# Substitutions in an antibody Fv modelled against LeuO

The target was the probable HTH-type transcriptional regulator LeuO from Salmonella enterica I.

Target sequence: MPEVKTEKPHLLDMGKPQLRMVDLNLLTVFDAVMQEQNITRAAHTLGMSQPAVSNAVARLKVMFNDELFVRYGRGIQPTARAFQLFGSVRQALQLGAK

Starting Fv, numbered sequentially along each chain: VH: EVQLQQSGAELVRAGSSVKMSCKASGYTFTYSYMNWVKQRPGQGLEWIGYIILGVGTPKYNEKFKGKTTLTVDKSSSTAYMQLRSLTSEDSAVYFCARRDGGTEDSLKIYWGQGTTLTVSS VL: DIQMTQTTSSLSASLGDRVTISCRASQDIDKELNWYQQKPDGTVKLLIYYASNLASGVPSRFSGSGSGTDYSLTISNLEQEDIATYFCQQIFGRNKTFGGGTKLEIK

Computed backbone of the complex, before any changes:
Amino acid sequence: MPEVKTEKPHLLDMGKPQLRMVDLNLLTVFDAVMQEQNITRAAHTLGMSQPAVSNAVARLKVMFNDELFVRYGRGIQPTARAFQLFGSVRQALQLGAK
Amino acid sequence: EVQLQQSGAELVRAGSSVKMSCKASGYTFTYSYMNWVKQRPGQGLEWIGYIILGVGTPKYNEKFKGKTTLTVDKSSSTAYMQLRSLTSEDSAVYFCARRDGGTEDSLKIYWGQGTTLTVSS
Amino acid sequence: DIQMTQTTSSLSASLGDRVTISCRASQDIDKELNWYQQKPDGTVKLLIYYASNLASGVPSRFSGSGSGTDYSLTISNLEQEDIATYFCQQIFGRNKTFGGGTKLEIK
Repeated sequence: MPEVKTEKPHLLDMGKPQLRMVDLNLLTVFDAVMQEQNITRAAHTLGMSQPAVSNAVARLKVMFNDELFVRYGRGIQPTARAFQLFGSVRQALQLGAK
Repeated sequence: EVQLQQSGAELVRAGSSVKMSCKASGYTFTYSYMNWVKQRPGQGLEWIGYIILGVGTPKYNEKFKGKTTLTVDKSSSTAYMQLRSLTSEDSAVYFCARRDGGTEDSLKIYWGQGTTLTVSS
Repeated sequence: DIQMTQTTSSLSASLGDRVTISCRASQDIDKELNWYQQKPDGTVKLLIYYASNLASGVPSRFSGSGSGTDYSLTISNLEQEDIATYFCQQIFGRNKTFGGGTKLEIK
């Protein structure tokens, strides 16, 4: 019922009791794209198709209200916002992976 | 402007290990990609790998796996590179180069001053 | 690994000249290429990112161009401070390889 705030994302929102599978899958994609700096390589790391990774990135953009990854040719450059969020994402993944 | 301060020159014996550091001055903590680069005299630049500051997950050029360990201290925003089993081929200047987040109209990469490593027989 | 070739290792030119430094990749790198300047004192800075974008604080007499496998750095109106070695680097592959460098001297 409690939803992501309309203006800014709050990745660790207390409103959801535990949606680990849904949130963890999206956060895992965010992490892999940050680590690989390449959508195709992230997909291979995750065992996902490239379209599935691209769809997950699109959902992350909506969730965090930010482009997150800017294209330069086929390469990507994380936004400053993506780097700011990365610490919270890593912390959430570590807690979820207990 | 971000300035990277690398640790001082090292003279070490072959077979030993060395650990050098790279720290951003003037600020506490910022997530970014911290790259490491080797430069031997007359051989140009070799990319060693990177580590994401604050996270501590490294990625390596395959040539340097086994030789190199990249780590980070989150509390001090300091990146470290350890080289093991040193040989004369490891004598070089080692740079850190930090890439921060950007927009489509800007990319910023800041280079440290380099750390000279001399390996003696 | 993607090999980056700068066939000219050393170049002499006069003040005010226009020079072009070439860099070739062993495969298409889709403009994912940076240019760096290393001064004689060893300091390194970014000049051009993604083949053609001028980095902040770099004089407009520097420019980059190219696509596919062939890239170039052009310096117009050479100045004394441009004495340096210039490196290209591809960022397309996982291993971010550099060219061998082109040392520029002013005669």

All structures and binding outcomes came from computational predictions of the complex, not from measurements.

## Light-chain Phe92→Asp

In CDR-L3, Phe92 hydrogen-bonded through its backbone to target Arg41. For Asp, the predicted binding verdict against the starting design was favorable, and it became the incumbent. Asp92 kept that bond and added a salt bridge to target Arg74, which also gained hydrogen bonds with light-chain Asp28 and Glu32. Charge complementarity probably helped.

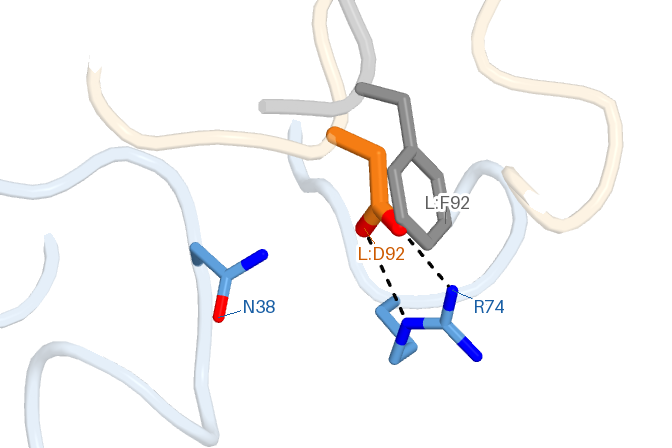
Light-chain Phe92→Asp, with the old side chain gray, the new one orange, and target Asn38 and Arg74 blue. The close-ups each come from a single predicted structure, whose polar contacts are dashed; the text goes by what most predictions agree on, which may be fewer bonds.

## Light-chain Asp30→Ser

Asp30 in CDR-L1 lay against target Gly73 and Arg74, salt-bridging the arginine and hydrogen-bonding to its backbone. Introducing Ser was expected to make binding weaker. No reliable pose emerged, but neutral serine could not have preserved the salt bridge, a plausible cost.

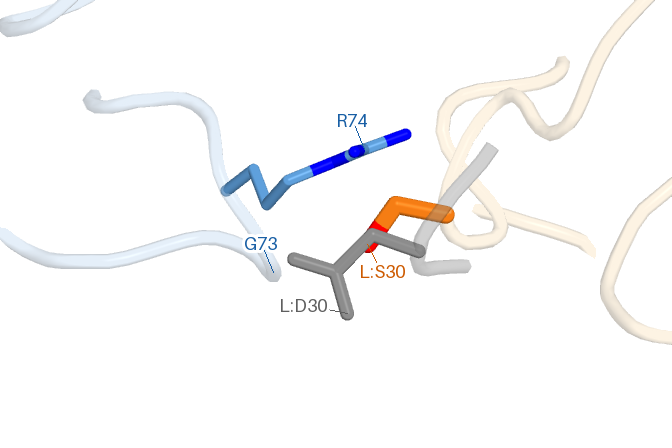
Light-chain Asp30→Ser beside target Gly73 and Arg74.

## Heavy-chain Ser32→Trp + Ile52→Leu

Ser32 in CDR-H1 grazed target Phe83, while Ile52 in CDR-H2 rested on target Gln35 and Phe86. The computed outcome against the incumbent was a large loss. The complex could not be modelled confidently, so crowding by tryptophan and altered packing by leucine remained unseparated possibilities.

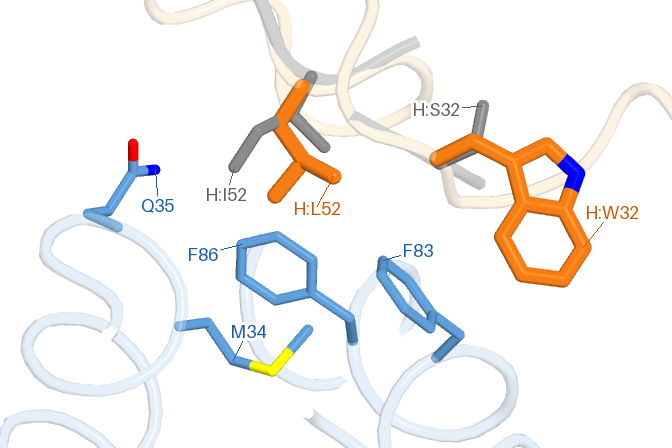
Heavy-chain Ser32→Trp + Ile52→Leu, overlaid on the earlier pose, with target Met34, Gln35, Phe83 and Phe86.

## Light-chain Asp30→Asn

Asp30, paired with target Arg74, was exchanged for its neutral amide. With Asn, predicted binding weakened. It only brushed target Gly73 and Arg74, and light-chain Asp28 lost its bond to that arginine. Since both Ser and the similarly shaped Asn fell short, the negative charge probably mattered.

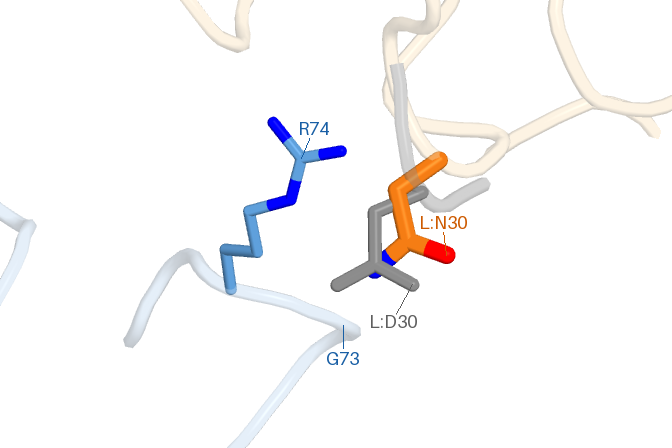
Light-chain Asp30→Asn beside target Gly73 and Arg74.

## Heavy-chain Val55→Tyr

Val55 in CDR-H2 sat against Phe86 and Arg90 on a target helix. Tyr did essentially nothing to modelled binding, and the incumbent stood. The ring additionally reached target Gly87, but heavy-chain Ile52 lost its packing against target Gln35, so gains and losses may have cancelled.

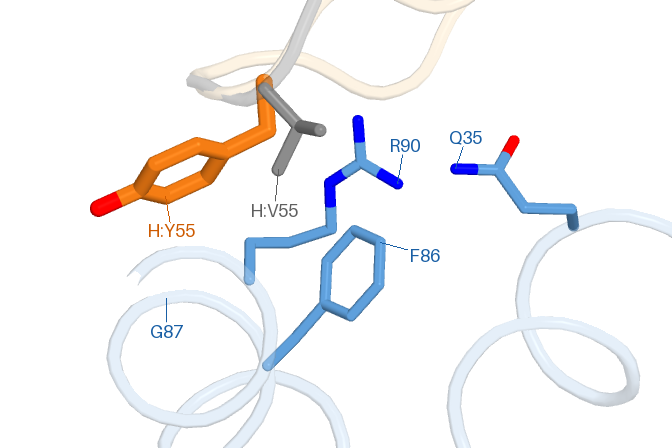
Heavy-chain Val55→Tyr with target Gln35, Phe86, Gly87 and Arg90.

## Heavy-chain Ser32→Thr + Arg99→Gly

Ser32 skimmed target Phe83, and Arg99 in CDR-H3 hydrogen-bonded to target Gln37 and Gln77. The predicted verdict on this pair was strongly unfavorable. No dependable pose resulted. Glycine may have left a cavity or loosened the loop, though threonine could also have contributed.

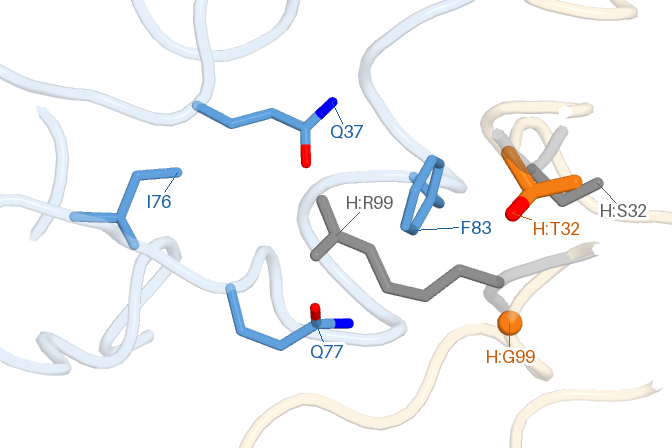
Heavy-chain Ser32→Thr + Arg99→Gly, overlaid on the earlier pose, with target Gln37, Ile76, Gln77 and Phe83.

## Heavy-chain Tyr31→Asp

Tyr31 in CDR-H1 leaned on target Phe83 and Gly87. Introducing Asp was expected to tighten binding, and this design became the incumbent. Asp31 made only light contact with target Ala80, Phe83 and Gln84. However, heavy-chain Ile52 now packed against target Phe83, and heavy-chain Gly102 regained a backbone hydrogen bond with target Pro78. Removing the ring may have let the loops settle better, despite losses elsewhere, including heavy-chain Val55 against target Arg90.

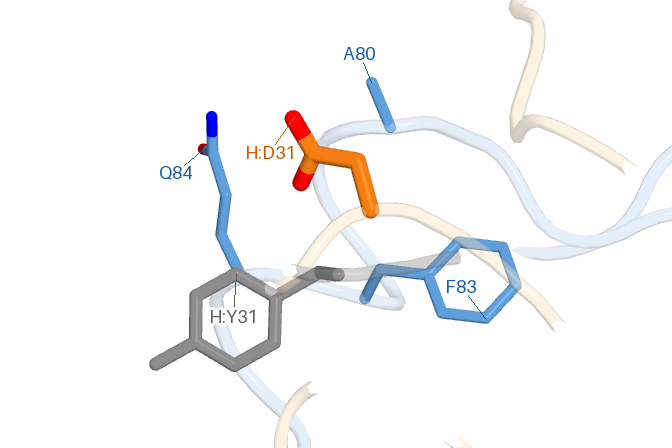
Heavy-chain Tyr31→Asp, the old binder overlaid on the new pose, with target Ala80, Phe83 and Gln84.

## Heavy-chain Tyr33→Arg

Tyr33 in CDR-H1 hydrogen-bonded to the target's Met34 backbone and nestled among its Gln37, Pro78 and Phe83. Against the incumbent, the computed outcome was a heavy loss. The pose was uncertain, but a flexible, charged side chain probably could not replace the ring in this partly hydrophobic site.

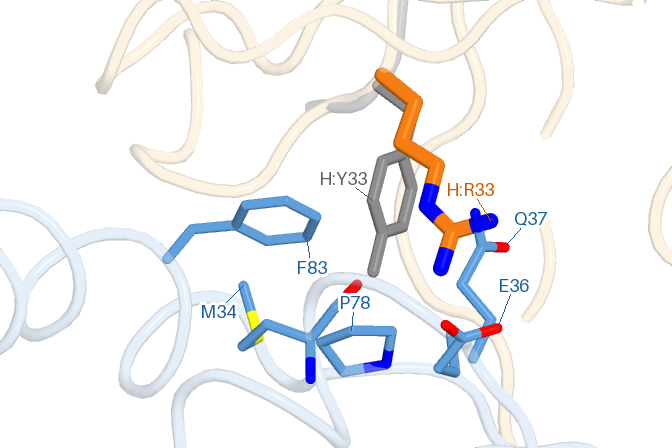
Heavy-chain Tyr33→Arg, overlaid on the earlier pose, with target Met34, Gln37, Pro78 and Phe83.

## Light-chain Lys96→Ile

Lys96 in CDR-L3 held its positive charge near target Arg41. With Ile, modelled binding weakened. Ile96 found no stable target contact, while heavy-chain Lys59 now lay close to that arginine. The repulsion may simply have moved, though the contacts did not clearly explain the loss.

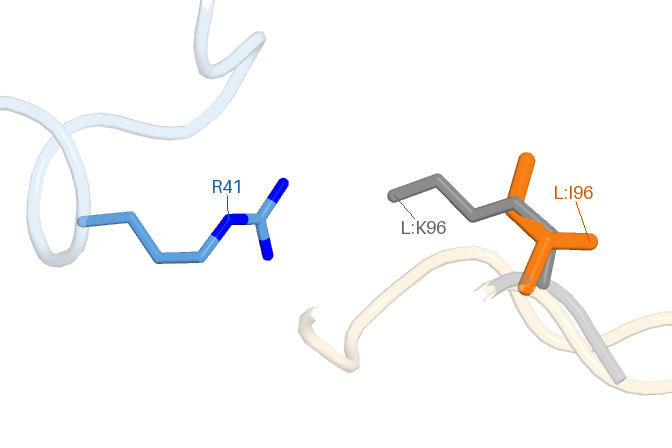
Light-chain Lys96→Ile near target Arg41.

## Light-chain Glu32→Trp

Glu32 in CDR-L1 hydrogen-bonded to the backbone of target Gly75. Trp sharply reduced predicted binding relative to the incumbent. There was no trustworthy pose to inspect; the indole plausibly sacrificed that bond and crowded the target's neighboring loop.

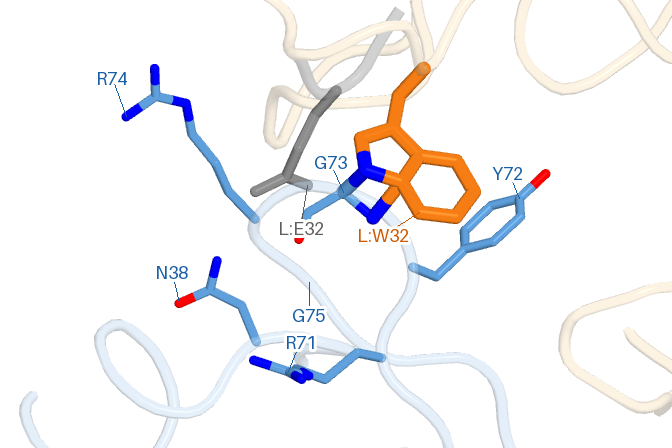
Light-chain Glu32→Trp with target Asn38 and Arg71 through Gly75.

## Heavy-chain Tyr50→Phe

Tyr50 in CDR-H2 hydrogen-bonded to the target's Gln35 backbone and to its Gln37, also packing against the latter. For Phe, the computed verdict was favorable, making it the incumbent. Phe50 only grazed those glutamines, while heavy-chain Asp31 gained packing against target Phe83. The contacts explained little; perhaps the hydroxyl's bonds had not repaid the cost of burying it.

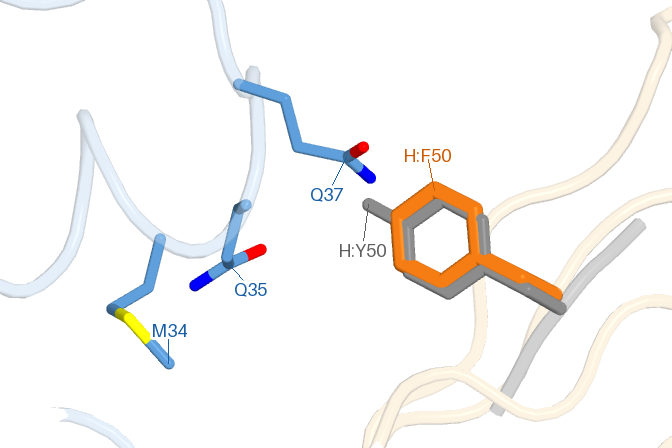
Heavy-chain Tyr50→Phe with target Met34, Gln35 and Gln37.

## Heavy-chain Arg99→Tyr + light-chain Asp92→Met

Arg99 bonded to target Gln37 and Gln77, while Asp92 engaged target Asn38, Arg41 and Arg74. Together, the substitutions were expected to make binding much weaker. Tyr99 bonded to target Gln77 and packed against it, Pro78 and Phe83, but Met92 retained only the backbone bond to target Arg41. Losing the salt bridge at light-chain 92 was a likely contributor, although neither substitution was tested alone.

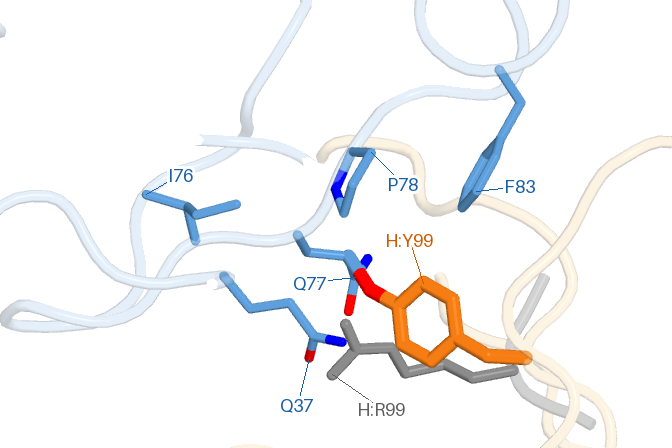
Heavy-chain Arg99→Tyr with target Gln37, Gln77, Pro78 and Phe83.

## Heavy-chain Ser32→Arg + Thr57→Tyr

Ser32 lightly touched target Phe83, and Thr57 in CDR-H2 hydrogen-bonded to target Arg90. The predicted outcome against the incumbent was a large loss. Arg32 still scarcely reached the target, while Tyr57 bonded to target Gln35 and lay against it and Arg90. Either the lost threonine bond or bulk at position 32 might have been responsible.

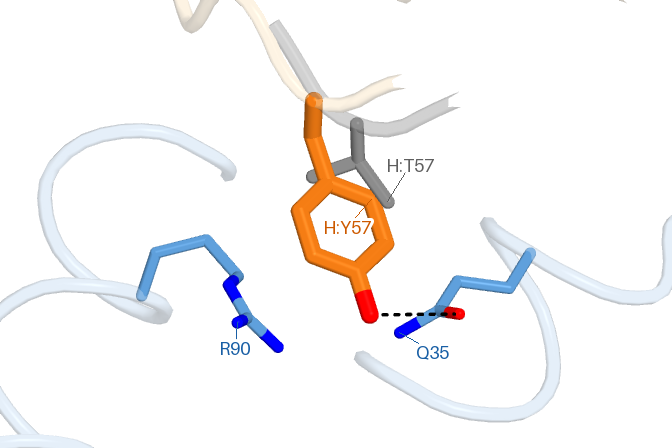
Heavy-chain Thr57→Tyr with target Gln35 and Arg90.

## Light-chain Arg94→Lys

In the incumbent, Arg94 of CDR-L3 only brushed target Glu36 and Arg41. With Lys, computed binding held steady, and Arg was retained. Lys94 grazed target Arg41 alone, suggesting that either basic residue suited this marginal contact.

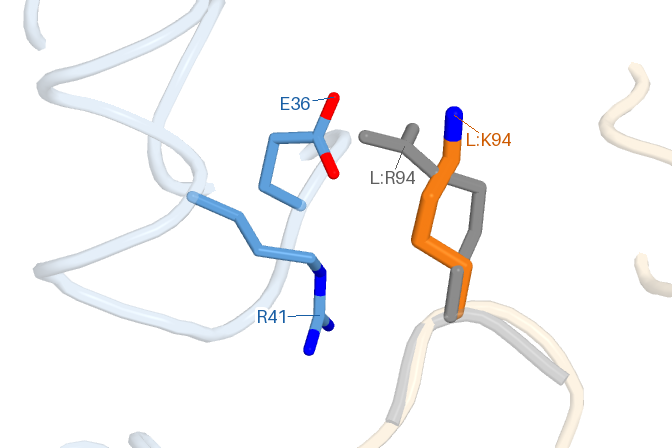
Light-chain Arg94→Lys with target Glu36 and Arg41.

## Heavy-chain Thr103→Ala

Thr103 in CDR-H3 skimmed Val70 and Tyr72 on a target strand. Ala did essentially nothing to predicted binding and was not kept. It made no persistent target contact, implying that threonine had contributed little.

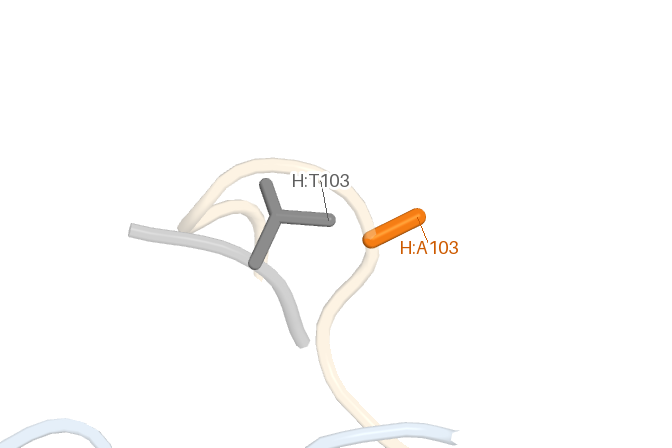
Heavy-chain Thr103→Ala, with no target residue close enough to draw.

## Heavy-chain Thr103→Ser

This substitution removed a methyl group from Thr103, at the fringe of target Val70 and Tyr72. The modelled verdict was neutral, leaving the incumbent unchanged. Ser103 kept the same faint contacts, again suggesting a tolerant position.

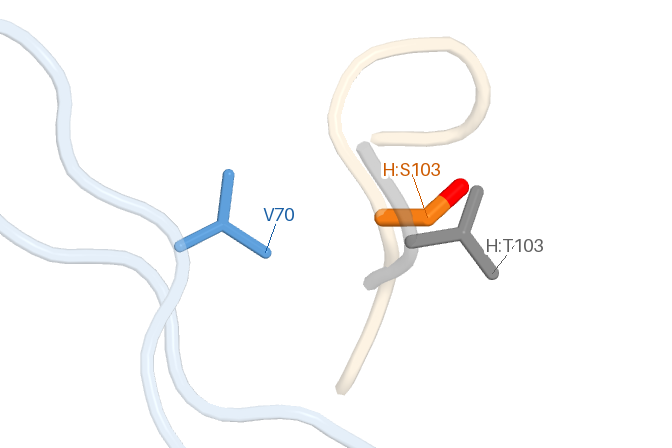
Heavy-chain Thr103→Ser near target Val70.

## Heavy-chain Ser32→Gly + Arg99→Gln

Ser32 grazed target Phe83, and Arg99 hydrogen-bonded to target Gln37 and Gln77. Adding the pair was expected to tighten binding, and it became the incumbent. Both new residues touched the same partners only lightly. Heavy-chain Asp100 lost its backbone bond to target Gln77, while heavy-chain Glu104 gained packing against target Glu67. These contacts did not explain the gain; the loops may have relaxed, but neither substitution could be credited separately.

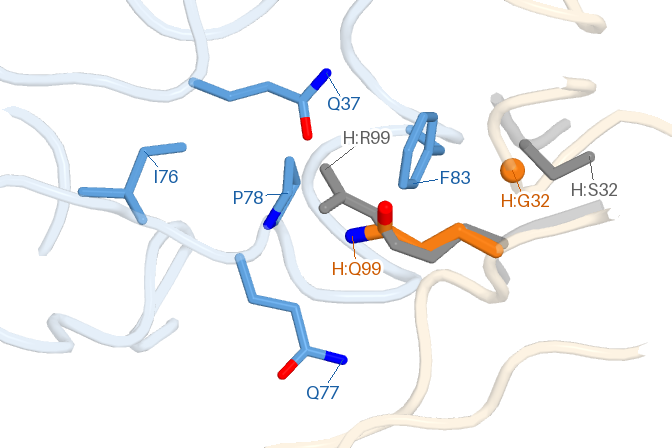
Heavy-chain Ser32→Gly + Arg99→Gln with target Gln37, Gln77, Pro78 and Phe83.

## The resulting design and what the predictions favored

The best design carried light-chain Phe92→Asp and heavy-chain Tyr31→Asp + Ser32→Gly + Tyr50→Phe + Arg99→Gln. Its interface was modelled confidently, and its predicted binding was far better than the starting design's.

Final sequence: VH: EVQLQQSGAELVRAGSSVKMSCKASGYTFTDGYMNWVKQRPGQGLEWIGFIILGVGTPKYNEKFKGKTTLTVDKSSSTAYMQLRSLTSEDSAVYFCARQDGGTEDSLKIYWGQGTTLTVSS VL: DIQMTQTTSSLSASLGDRVTISCRASQDIDKELNWYQQKPDGTVKLLIYYASNLASGVPSRFSGSGSGTDYSLTISNLEQEDIATYFCQQIDGRNKTFGGGTKLEIK

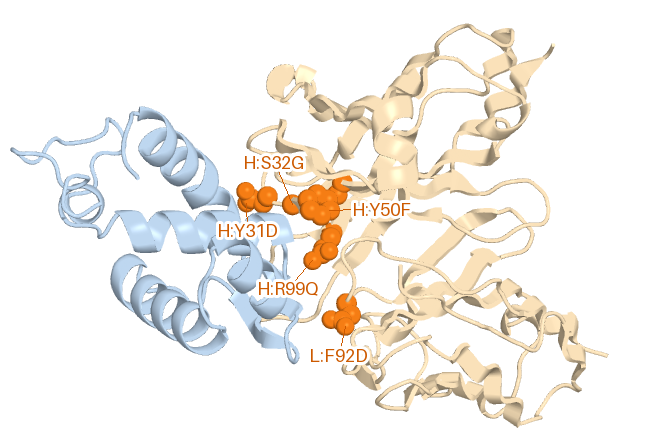
The final complex, with the target pale blue, the binder pale orange, and side chains differing from the start as orange spheres.

On the light chain, the predictions favored acidic residues around the target's Arg74 loop: Asp30 and Asp92 for salt bridges, and Glu32 for a bond to the target backbone. Light-chain Tyr49 and Tyr50 supplied aromatic packing against target Tyr72, though neither was varied.

On the heavy chain, they favored aromatic Tyr33 against target Pro78 and Phe83, with hydrophobic Ile52 and Val55 against target Phe86. Heavy-chain Thr57 and Lys59 provided polar partners for target Arg90 and Glu36, respectively. Asp31, Phe50 and the Gly32 + Gln99 pair were preferred even though each change gave up direct contacts, so a smaller side chain sometimes served better.

The predictions argued against neutralizing light-chain Asp30, or placing Trp at light-chain 32, Ile at light-chain 96 or Arg at heavy-chain 33. Every design that enlarged heavy-chain 32 also fared much worse, though always alongside another substitution. The changes tried at heavy-chain 55 and 103 and light-chain 94 were tolerated but offered no predicted advantage.